The target was a lysozyme inhibitor LprI-like N-terminal domain-containing protein from Pseudomonadota, possibly a single domain of it: MIRTYLAAAFLALLPVPGLAQSCDGYTQLEMSFCAKDRWAVADDELNRLWRMVKPLADGQGHGAQLLQEQRDWLRRRDATCEPELSGGGSAAPMTYWFCMEEMTAARNTALRARLP

The starting binder was a nanobody (VHH): QVQLQESGGGLVQAGGSLRLSCTASGRTSGIFVIGWFRQAPGKDREFVAAITRRGGITDNAGSVKGRFTISRDNAKNTVYLQMNSLKPEDTAVYYCAAEELNSRTGRITLAYWGQGTQVTVSS

Modelled complex:
Amino acid sequence: MIRTYLAAAFLALLPVPGLAQSCDGYTQLEMSFCAKDRWAVADDELNRLWRMVKPLADGQGHGAQLLQEQRDWLRRRDATCEPELSGGGSAAPMTYWFCMEEMTAARNTALRARLP
Amino acid sequence: QVQLQESGGGLVQAGGSLRLSCTASGRTSGIFVIGWFRQAPGKDREFVAAITRRGGITDNAGSVKGRFTISRDNAKNTVYLQMNSLKPEDTAVYYCAAEELNSRTGRITLAYWGQGTQVTVSS
């Protein structure tokens, strides 16, 4: 679960700073863990952007609208990616976390666009 | 180096449709996200839609939800923005942009922009 708050996000896994890990060449369990780590990187960036964007929107009088948009996005992310877990097979957690990473990266593009 | 070329802009009546194209060339292997942005005269640039390299994951601005659809054709290195039910408020220069991301931080390292294509919606 990723809920967007103004406070620093709790990281379920600490990414290894300075190392980008390819998810190739590992067992399905290891690839699933690797995919989750990639999502965590995107989620950390989302939280960083949020800390800058939300106060700007508050100052412009649009903070409540932005917060509602972010909550709707979280619901859409979960609705989009949770079916990957229902697909079965040993790859399902990996495809779920790649879906989560991609949704988050696209949202980060949207949030960056709100910075001056 | 990545170069982006937009096409498909023009003049259209309100309620009409246009499809914009953004063709990428050069070293595109590092591009993870491609997005459409627009800027009307005297206004800030606005995010419109983004699509990831895998092509199945998109995000759209609320102002165009249900009217605009982003898609891609990886064989042609082309991203499309289908714009339906156009309104005069959609009048703007539309830009595509490609983002390179640092895989360790998720931060943008480089952005490439097209030159833009004008969309004008008359009432």
């Amino acid at each position: 679960m990723i809920r967007t708050y103004l406070a620093a996000a709790f990281l379920a896994l600490l990414p290894v700073p300075g190392l980008a890990q390819s998810c190739d060449g590992y067992t399905q369990l290891e690839m699933s863990f690797c995919a989750k780590d990639r999502w965590a990187v995107a989620d950390d960036e989302l939280n960083r952007l949020w800390r800058m964007v939300k106060p700007l929107a508050d100052g412009q009088g649009h903070g409540a609208q932005l917060l509602q948009e972010q909550r709707d996005w979280l619901r859409r992310r979960d609705a989009t990616c949770e079916p990957e877990l229902s697909g079965g097979g040993s790859a399902a957690p990996m495809t779920y976390w790649f879906c989560m990473e991609e949704m988050t990266a696209a949202r980060n593009t949207a949030l960056r666009a709100r910075l001056p | 180096q990545v170069q982006l070329q937009e096409s498909g802009g023009g003049l259209v009546q309100a309620g009409g449709s246009l499809r914009l194209s953004c063709t990428a060339s050069g070293r595109t292997s590092g591009i993870f996200v491609i997005g459409w942005f627009r800027q009307a005269p005297g206004k800030d640039r606005e995010f419109v839609a983004a699509i990831t390299r895998r092509g199945g994951i998109t995000d759209n601005a609320g102002s165009v939800k249900g009217r605009f659809t982003i898609s891609r054709d990886n064989a042609k290195n082309t991203v499309y923005l289908q714009m339906n039910s156009l309104k005069p408020e959609d009048t703007a220069v539309y830009y595509c942009a490609a983002e390179e991301l640092n895989s360790r931080t998720g931060r943008i390292t480089l952005a490439y922009w097209g030159q833009g294509t004008q969309v004008t919606v008359s009432s």

The site lay on the target's helices, centred on the stretch from Glu102 to Ala113 and flanked by Glu45, Arg48 and Arg76. The nanobody's CDR1 covered target Ala105, while its framework residues Phe37 and Phe47 lay over the far end of that stretch. CDR2 engaged target Glu102 and Arg76, and CDR3 reached target Glu45, Arg48, Thr109 and Arg112. Numbering is sequential along each chain and follows no antibody scheme.

All structures and outcomes here came from computation, not from measurements of binding. Each mutant was built on the incumbent, the best design up to that point, and compared with it.

## Mutant 1: R107Y and T109E

R107Y with T109E, both in CDR3, was predicted to impair binding severely. Binder Arg107 had formed a salt bridge with target Glu45 and rested against the like-charged Arg48, whereas binder Thr109 had no lasting contact. The mutant could not be placed reliably on the target, and neither change could be blamed alone. The starting design remained the incumbent.

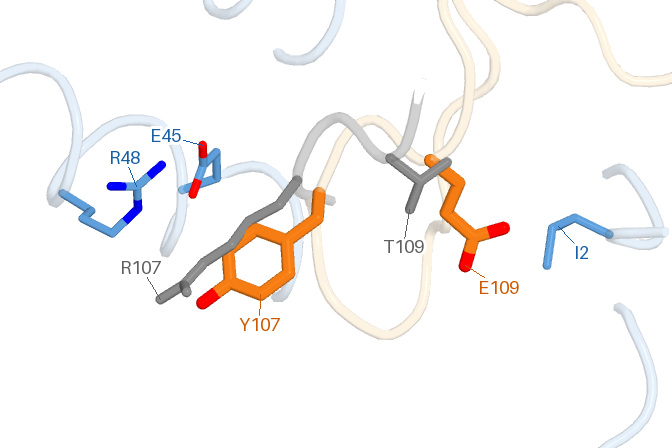
R107Y and T109E near target Ile2, Glu45 and Arg48, with old side chains in gray, new ones in orange and target residues in blue. The close-ups each come from a single predicted structure, whose polar contacts are dashed; the text goes by what most predictions agree on, which may be fewer bonds.

## Mutant 2: R53L and R107Y

Incorporating R53L in CDR2 and R107Y in CDR3 raised the predicted affinity, and both were carried forward. Binder position 53 had no stable contact as arginine or leucine. Tyr107 had none either, so the salt bridge to target Glu45 was lost along with the close approach to Arg48. The pose shifted, and the backbone of binder Gly55 gained a hydrogen bond to target Glu102.

Relief of charge repulsion or the new seating may have helped, but the credit could not be divided. Since R107Y was tolerated here, T109E became the likelier culprit in mutant 1.

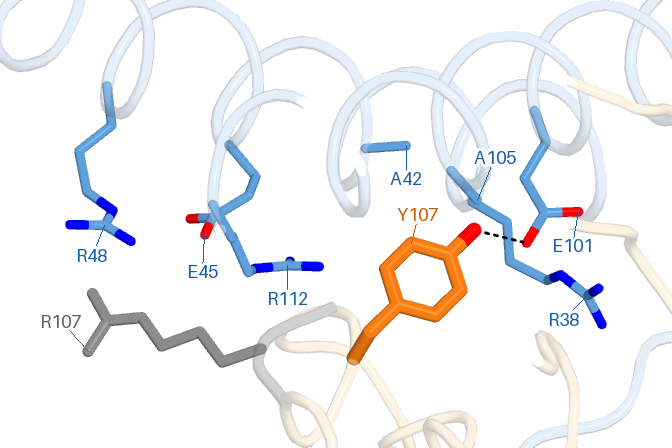
R107Y with surrounding target residues, including Arg38, Glu45, Arg48 and Arg112.

## Mutant 3: R104I

Carrying R104I, the modelled complex appeared far less stable than the incumbent. Binder Arg104, in CDR3, had made no consistent contact with the target, and the isoleucine version gave no trustworthy pose. The contacts did not explain the loss.

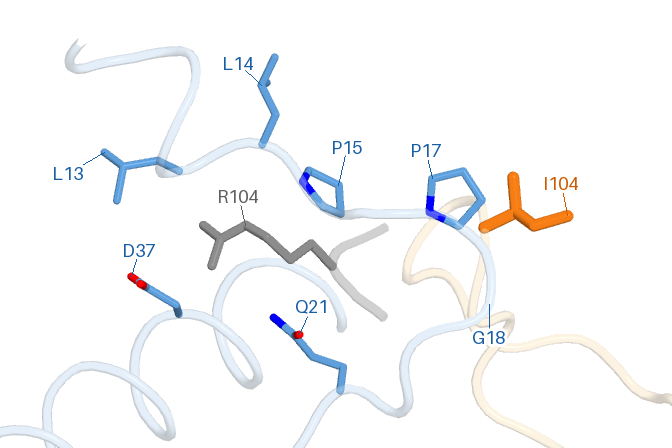
R104I laid onto the earlier design's pose, near target residues including Leu13, Pro17, Gln21 and Asp37.

## Mutant 4: Y107D

Y107D sharply weakened predicted binding. Binder Tyr107 had no persistent contact to lose, yet with aspartate the binding mode became uncertain. The original arginine had reached target Glu45, so a short acid may have suited this neighbourhood less well than either longer side chain. Tyrosine stayed.

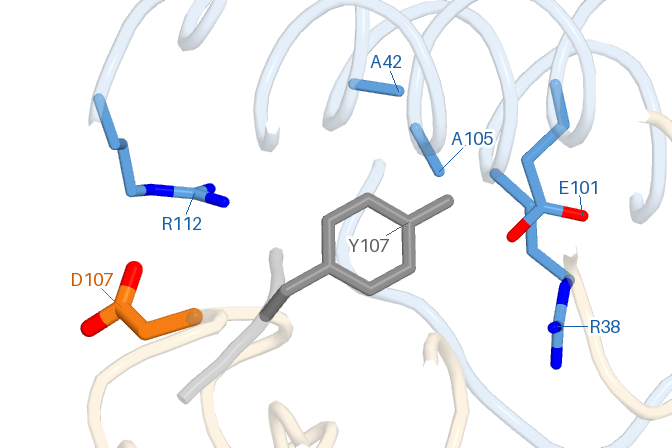
Y107D with target Arg38, Ala42, Glu101, Ala105 and Arg112.

## Mutant 5: D59Q and T109D

Introducing D59Q and T109D was expected to reduce affinity greatly, and no dependable pose emerged. Binder Asp59, in CDR2, had formed salt bridges with target Arg76 and Arg107 and lay against Ala106. Neutral glutamine could not offer that charge pairing. Binder Thr109 had no regular contact, but an acid there had also featured in mutant 1, so either change could have contributed.

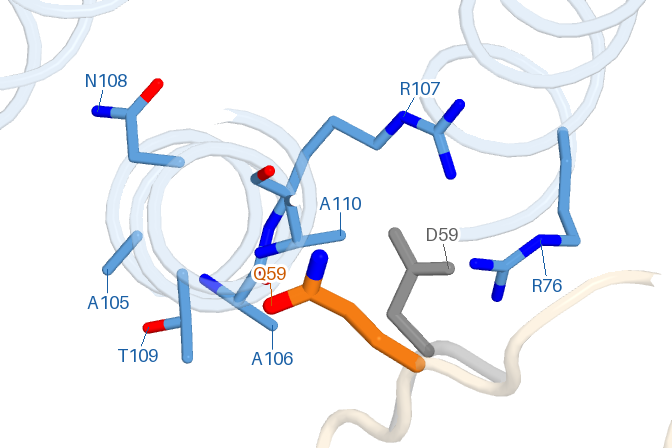
D59Q laid onto the earlier design's pose, near target residues including Arg76, Ala106 and Arg107.

## Mutant 6: A50R and S103I

With A50R and S103I, the predicted complex looked much less stable than the incumbent and had no well-defined arrangement. Binder Ala50, in CDR2, had sat against target Thr109, while Ser103 in CDR3 only grazed target Leu19. A long, charged arginine may have crowded a space that fitted a methyl group, though the paired change left this unproven.

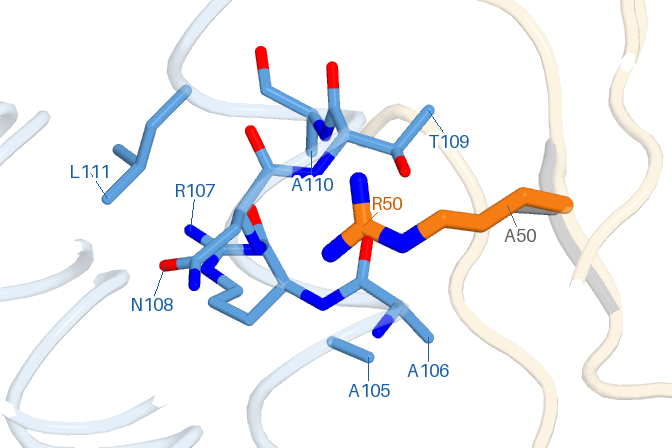
A50R laid onto the earlier design's pose, beside the target stretch from Ala105 to Leu111.

## Mutant 7: T58N

T58N proved very damaging to predicted binding, leaving the pose unresolved. Binder Thr58, in CDR2, had hydrogen-bonded to target Arg76 through its backbone, which asparagine could in principle also do. The branched threonine side chain may have helped hold that backbone in position.

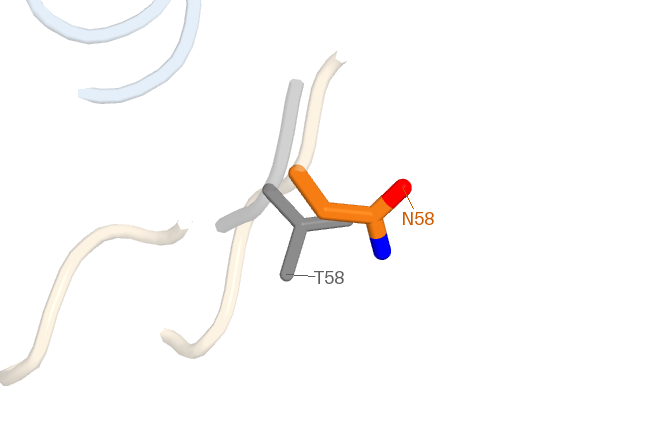
T58N, with no target residue close enough to be drawn.

## Mutant 8: G106R

Incorporating G106R cut the predicted affinity steeply. Binder Gly106, in CDR3, had just brushed target Val41, and the arginine mutant found no convincing placement. The loop may have needed glycine's flexibility, or the added bulk and charge may have been unwelcome near target Arg38.

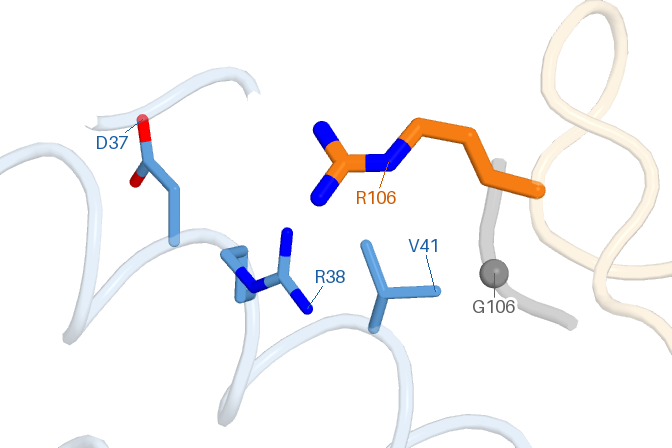
G106R with target Asp37, Arg38 and Val41.

## Mutant 9: G56N

The complex carrying G56N was modelled as far less stable than the incumbent, with no reliable pose. Binder Gly56 had made only glancing contact with target Glu102, too little to account for the result. Glycine may instead have allowed the CDR2 turn that presented neighbouring residues to that glutamate.

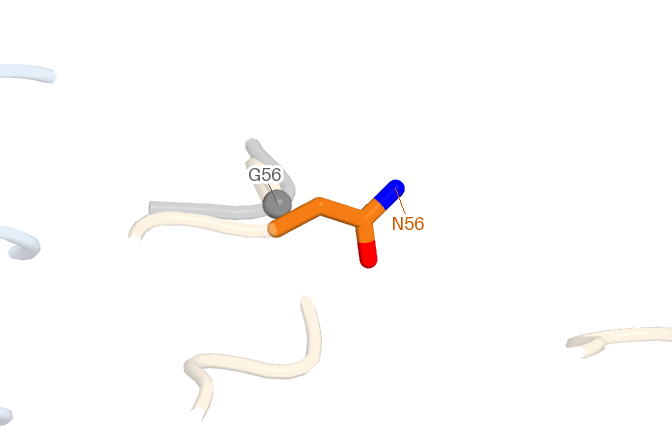
G56N, with no target residue near enough to be shown.

## Mutant 10: L101F

L101F was computed to impair binding heavily. Binder Leu101, in CDR3, had lightly touched target Gln21 and Arg38, and with phenylalanine the nanobody could not be positioned with confidence. Both side chains are hydrophobic, so the size or rigid shape of the ring was the more plausible problem.

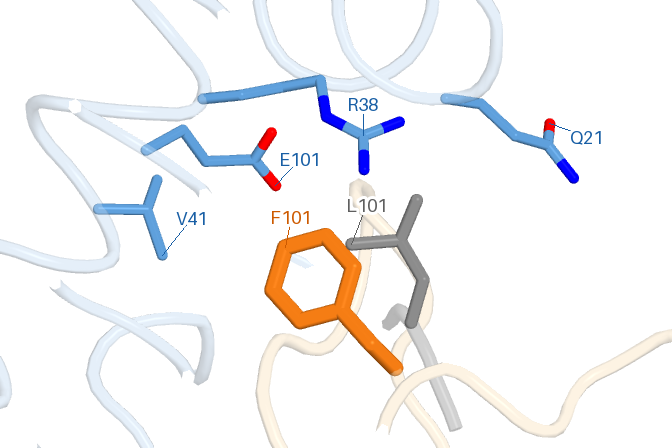
L101F with target Gln21, Arg38, Val41 and Glu101.

## Mutant 11: A50I and R54V

Combining A50I and R54V in CDR2 lowered the expected affinity by a wide margin, and the pose became unreliable. Binder Arg54 had lain against target Phe98 and Glu102 and formed a salt bridge with the latter. Valine had neither the reach nor the charge for this. Isoleucine also added bulk where binder Ala50 met target Thr109, and the two effects could not be separated.

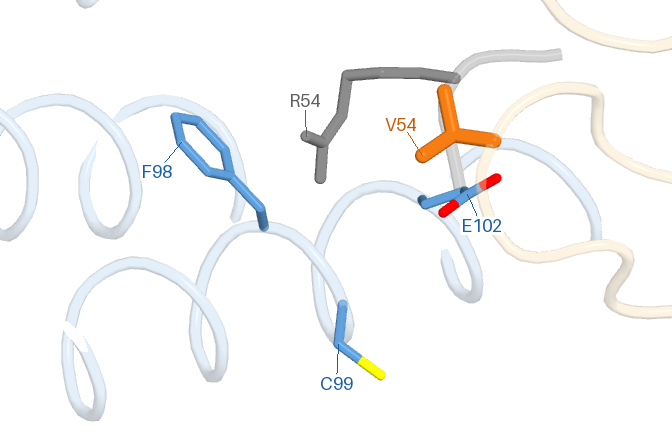
R54V with target Phe98, Cys99 and Glu102.

## Mutant 12: R54E

Carrying R54E alone, the complex appeared much less stable in prediction than the incumbent, again without a credible pose. The change put a negative charge where binder Arg54 had paired with target Glu102, probably turning attraction into repulsion. Together with the valine mutant, this suggested that the position needed a long, positive side chain.

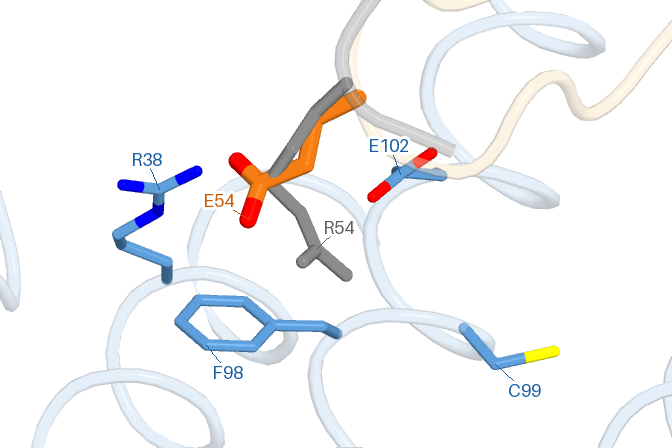
R54E laid onto the earlier design's pose, with target Arg38, Phe98, Cys99 and Glu102.

## Mutant 13: F32N and A50M

F32N with A50M badly weakened predicted binding and left no settled pose. Binder Phe32, in CDR1, had covered target Glu101, Glu102 and Ala105, a surface that a small polar asparagine would struggle to match. Methionine again enlarged binder position 50 against target Thr109. Every larger residue tried there fared poorly, but always alongside another change.

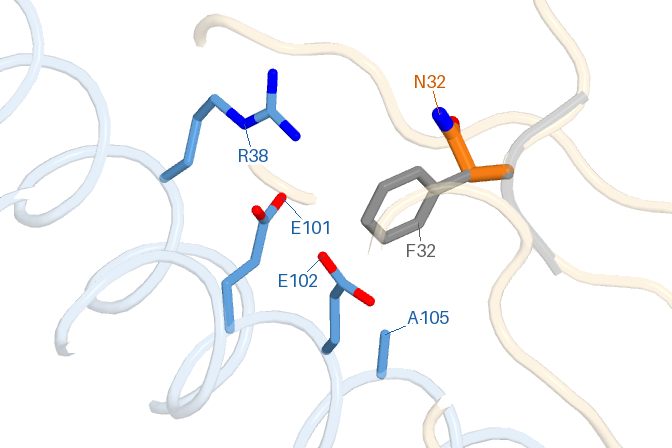
F32N laid onto the earlier design's pose, with target Arg38, Glu101, Glu102 and Ala105.

## Mutant 14: L101I

Incorporating L101I boosted the predicted affinity, and this mutant became the incumbent. The pose shifted, and binder Ile101 skimmed target Ala105, whereas leucine had skimmed Gln21 and Arg38. Such faint contacts did not explain the gain by themselves. Isoleucine keeps leucine's size but branches nearer the backbone, which may have seated CDR3 better without the bulk that phenylalanine had added.

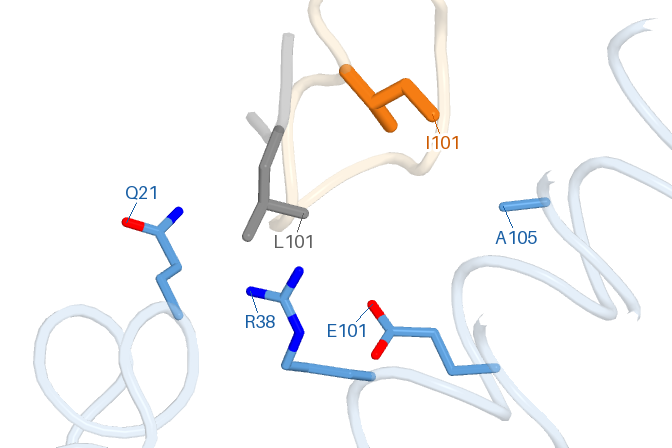
L101I with target Gln21, Arg38, Glu101 and Ala105.

## Mutant 15: D59V

With D59V, the computed complex seemed far less stable than the incumbent, and its geometry was uncertain. Valine removed the carboxylate with which binder Asp59 had bridged to target Arg76 and Arg107. Unlike mutant 5, this one isolated the position. Polar and hydrophobic neutral replacements had now both fared badly, pointing to the negative charge as the useful feature.

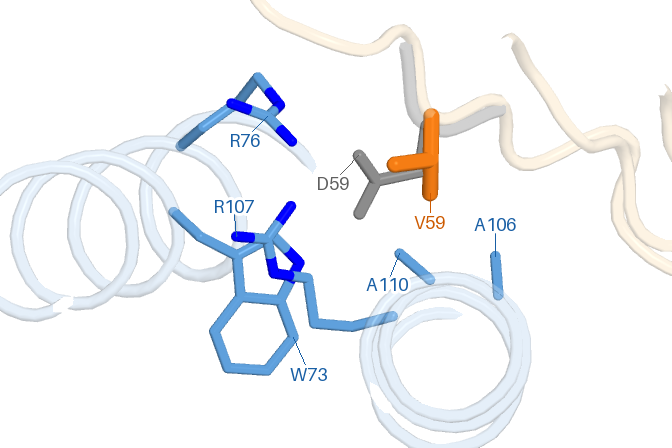
D59V laid onto the earlier design's pose, with target Trp73, Arg76, Ala106, Arg107 and Ala110.

## Mutant 16: V33S

V33S was predicted to harm binding greatly, and no firm pose was found. Binder Val33, in CDR1, had nestled against target Ala105 and Thr109. Serine, being smaller and polar, probably left this largely nonpolar patch poorly covered.

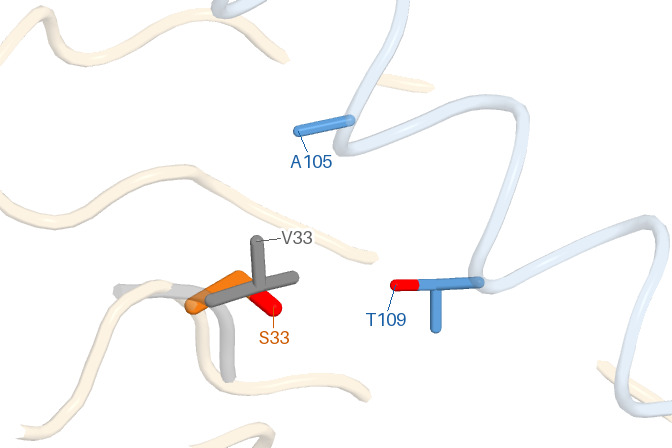
V33S laid onto the earlier design's pose, with target Ala105 and Thr109.

## Mutant 17: G55S and I108N

Introducing G55S and I108N brought a large fall in predicted affinity, with no clear binding mode. Binder Gly55 had hydrogen-bonded through its backbone to target Glu102, and binder Ile108 had rested on target Arg112. Serine may have strained the CDR2 turn, and asparagine offered less nonpolar surface to the arginine's long side chain. Either could have been responsible.

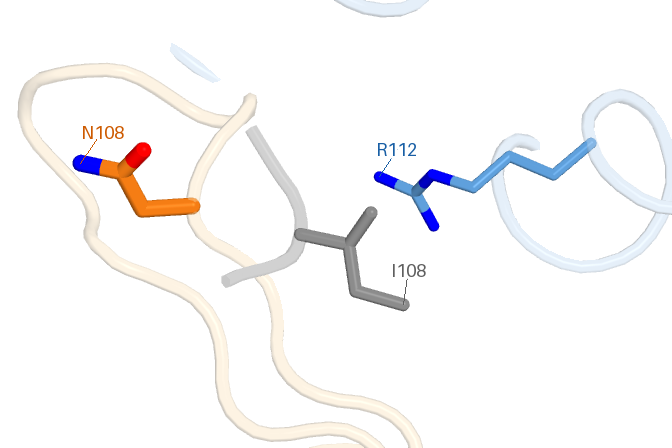
I108N laid onto the earlier design's pose, with target Arg112.

## Mutant 18: G55P and E99R

Carrying G55P and E99R, the modelled complex appeared much less stable than the incumbent and lacked a reliable pose. Proline has no backbone NH, so it probably could not keep binder Gly55's hydrogen bond to target Glu102. In CDR3, binder Glu99 had hydrogen-bonded to target Thr109 and formed a salt bridge with Arg112, which an arginine would tend to repel. Neither change was tested separately.

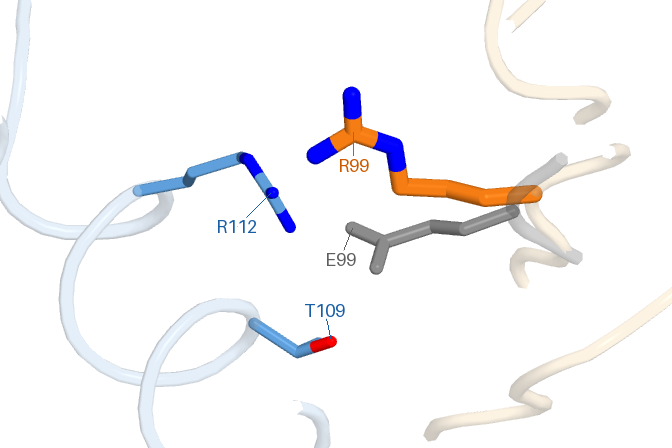
E99R laid onto the earlier design's pose, with target Thr109 and Arg112.

## Mutant 19: I57F

I57F improved predicted binding and was kept. Binder Ile57, in CDR2, had lain against target Glu102 and Met103. Phenylalanine retained those contacts and also reached target Thr80 and Cys99. The broader ring apparently filled space that isoleucine had left open, extending a patch the loop already occupied.

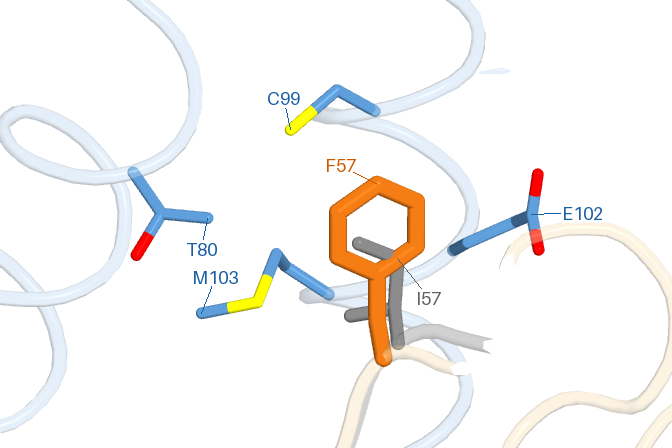
I57F with target Thr80, Cys99, Glu102 and Met103.

## The resulting design

Mutant 19 was the best design overall, carrying R53L, I57F, L101I and R107Y: QVQLQESGGGLVQAGGSLRLSCTASGRTSGIFVIGWFRQAPGKDREFVAAITLRGGFTDNAGSVKGRFTISRDNAKNTVYLQMNSLKPEDTAVYYCAAEEINSRTGYITLAYWGQGTQVTVSS

Its predicted binding was far better than the starting design's, and its interface was modelled with confidence. In this model, binder Tyr107 lay against target Glu45 and Arg48. Binder Arg54 formed salt bridges with both Glu101 and Glu102, although it also came close to the like-charged target Arg38.

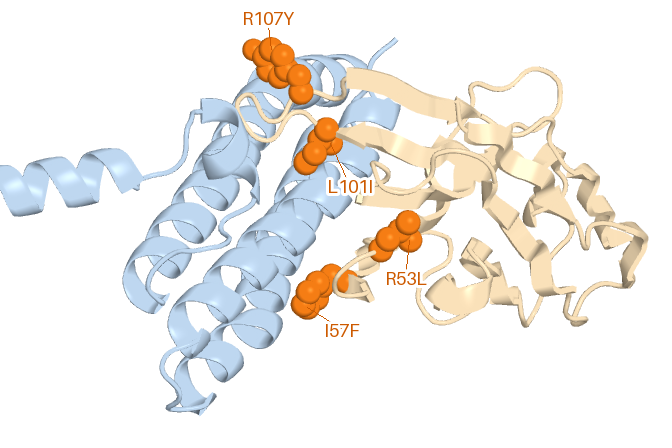
The whole final complex, with the target in pale blue, the binder in pale orange and side chains that differ from the start as orange spheres.

## What this target wants from a binder

The predictions favored nonpolar cover along the target's central helix, with matched charges around it. The cover came from binder Phe32 and Val33 over target Ala105, a small Ala50 against Thr109, framework Phe47 and Phe37 over Ala110 and Ala113, and Ile108 on Arg112. An aromatic ring at binder position 57 extended it to target Thr80 and Cys99.

Among the charges, the models favored arginine at binder position 54 facing target Glu102, and aspartate at 59 facing target Arg76 and Arg107. They also retained binder Glu99 opposite target Arg112. Binder Thr52 and the backbones of Gly55 and Thr58 supplied hydrogen bonds to target Glu102 and Arg76. In CDR3, isoleucine was preferred to leucine or phenylalanine at 101, and tyrosine to aspartate at 107.

The predictions argued against removing or reversing the charges at binder positions 54 and 59, putting serine at 33, or casually replacing Gly56, Thr58, Arg104 or Gly106, whose importance their contacts understated. Bulk at binder position 50, acids at 109, and the replacements tried at 32, 55, 99, 103 and 108 also looked unfavorable, though that evidence came only from paired changes.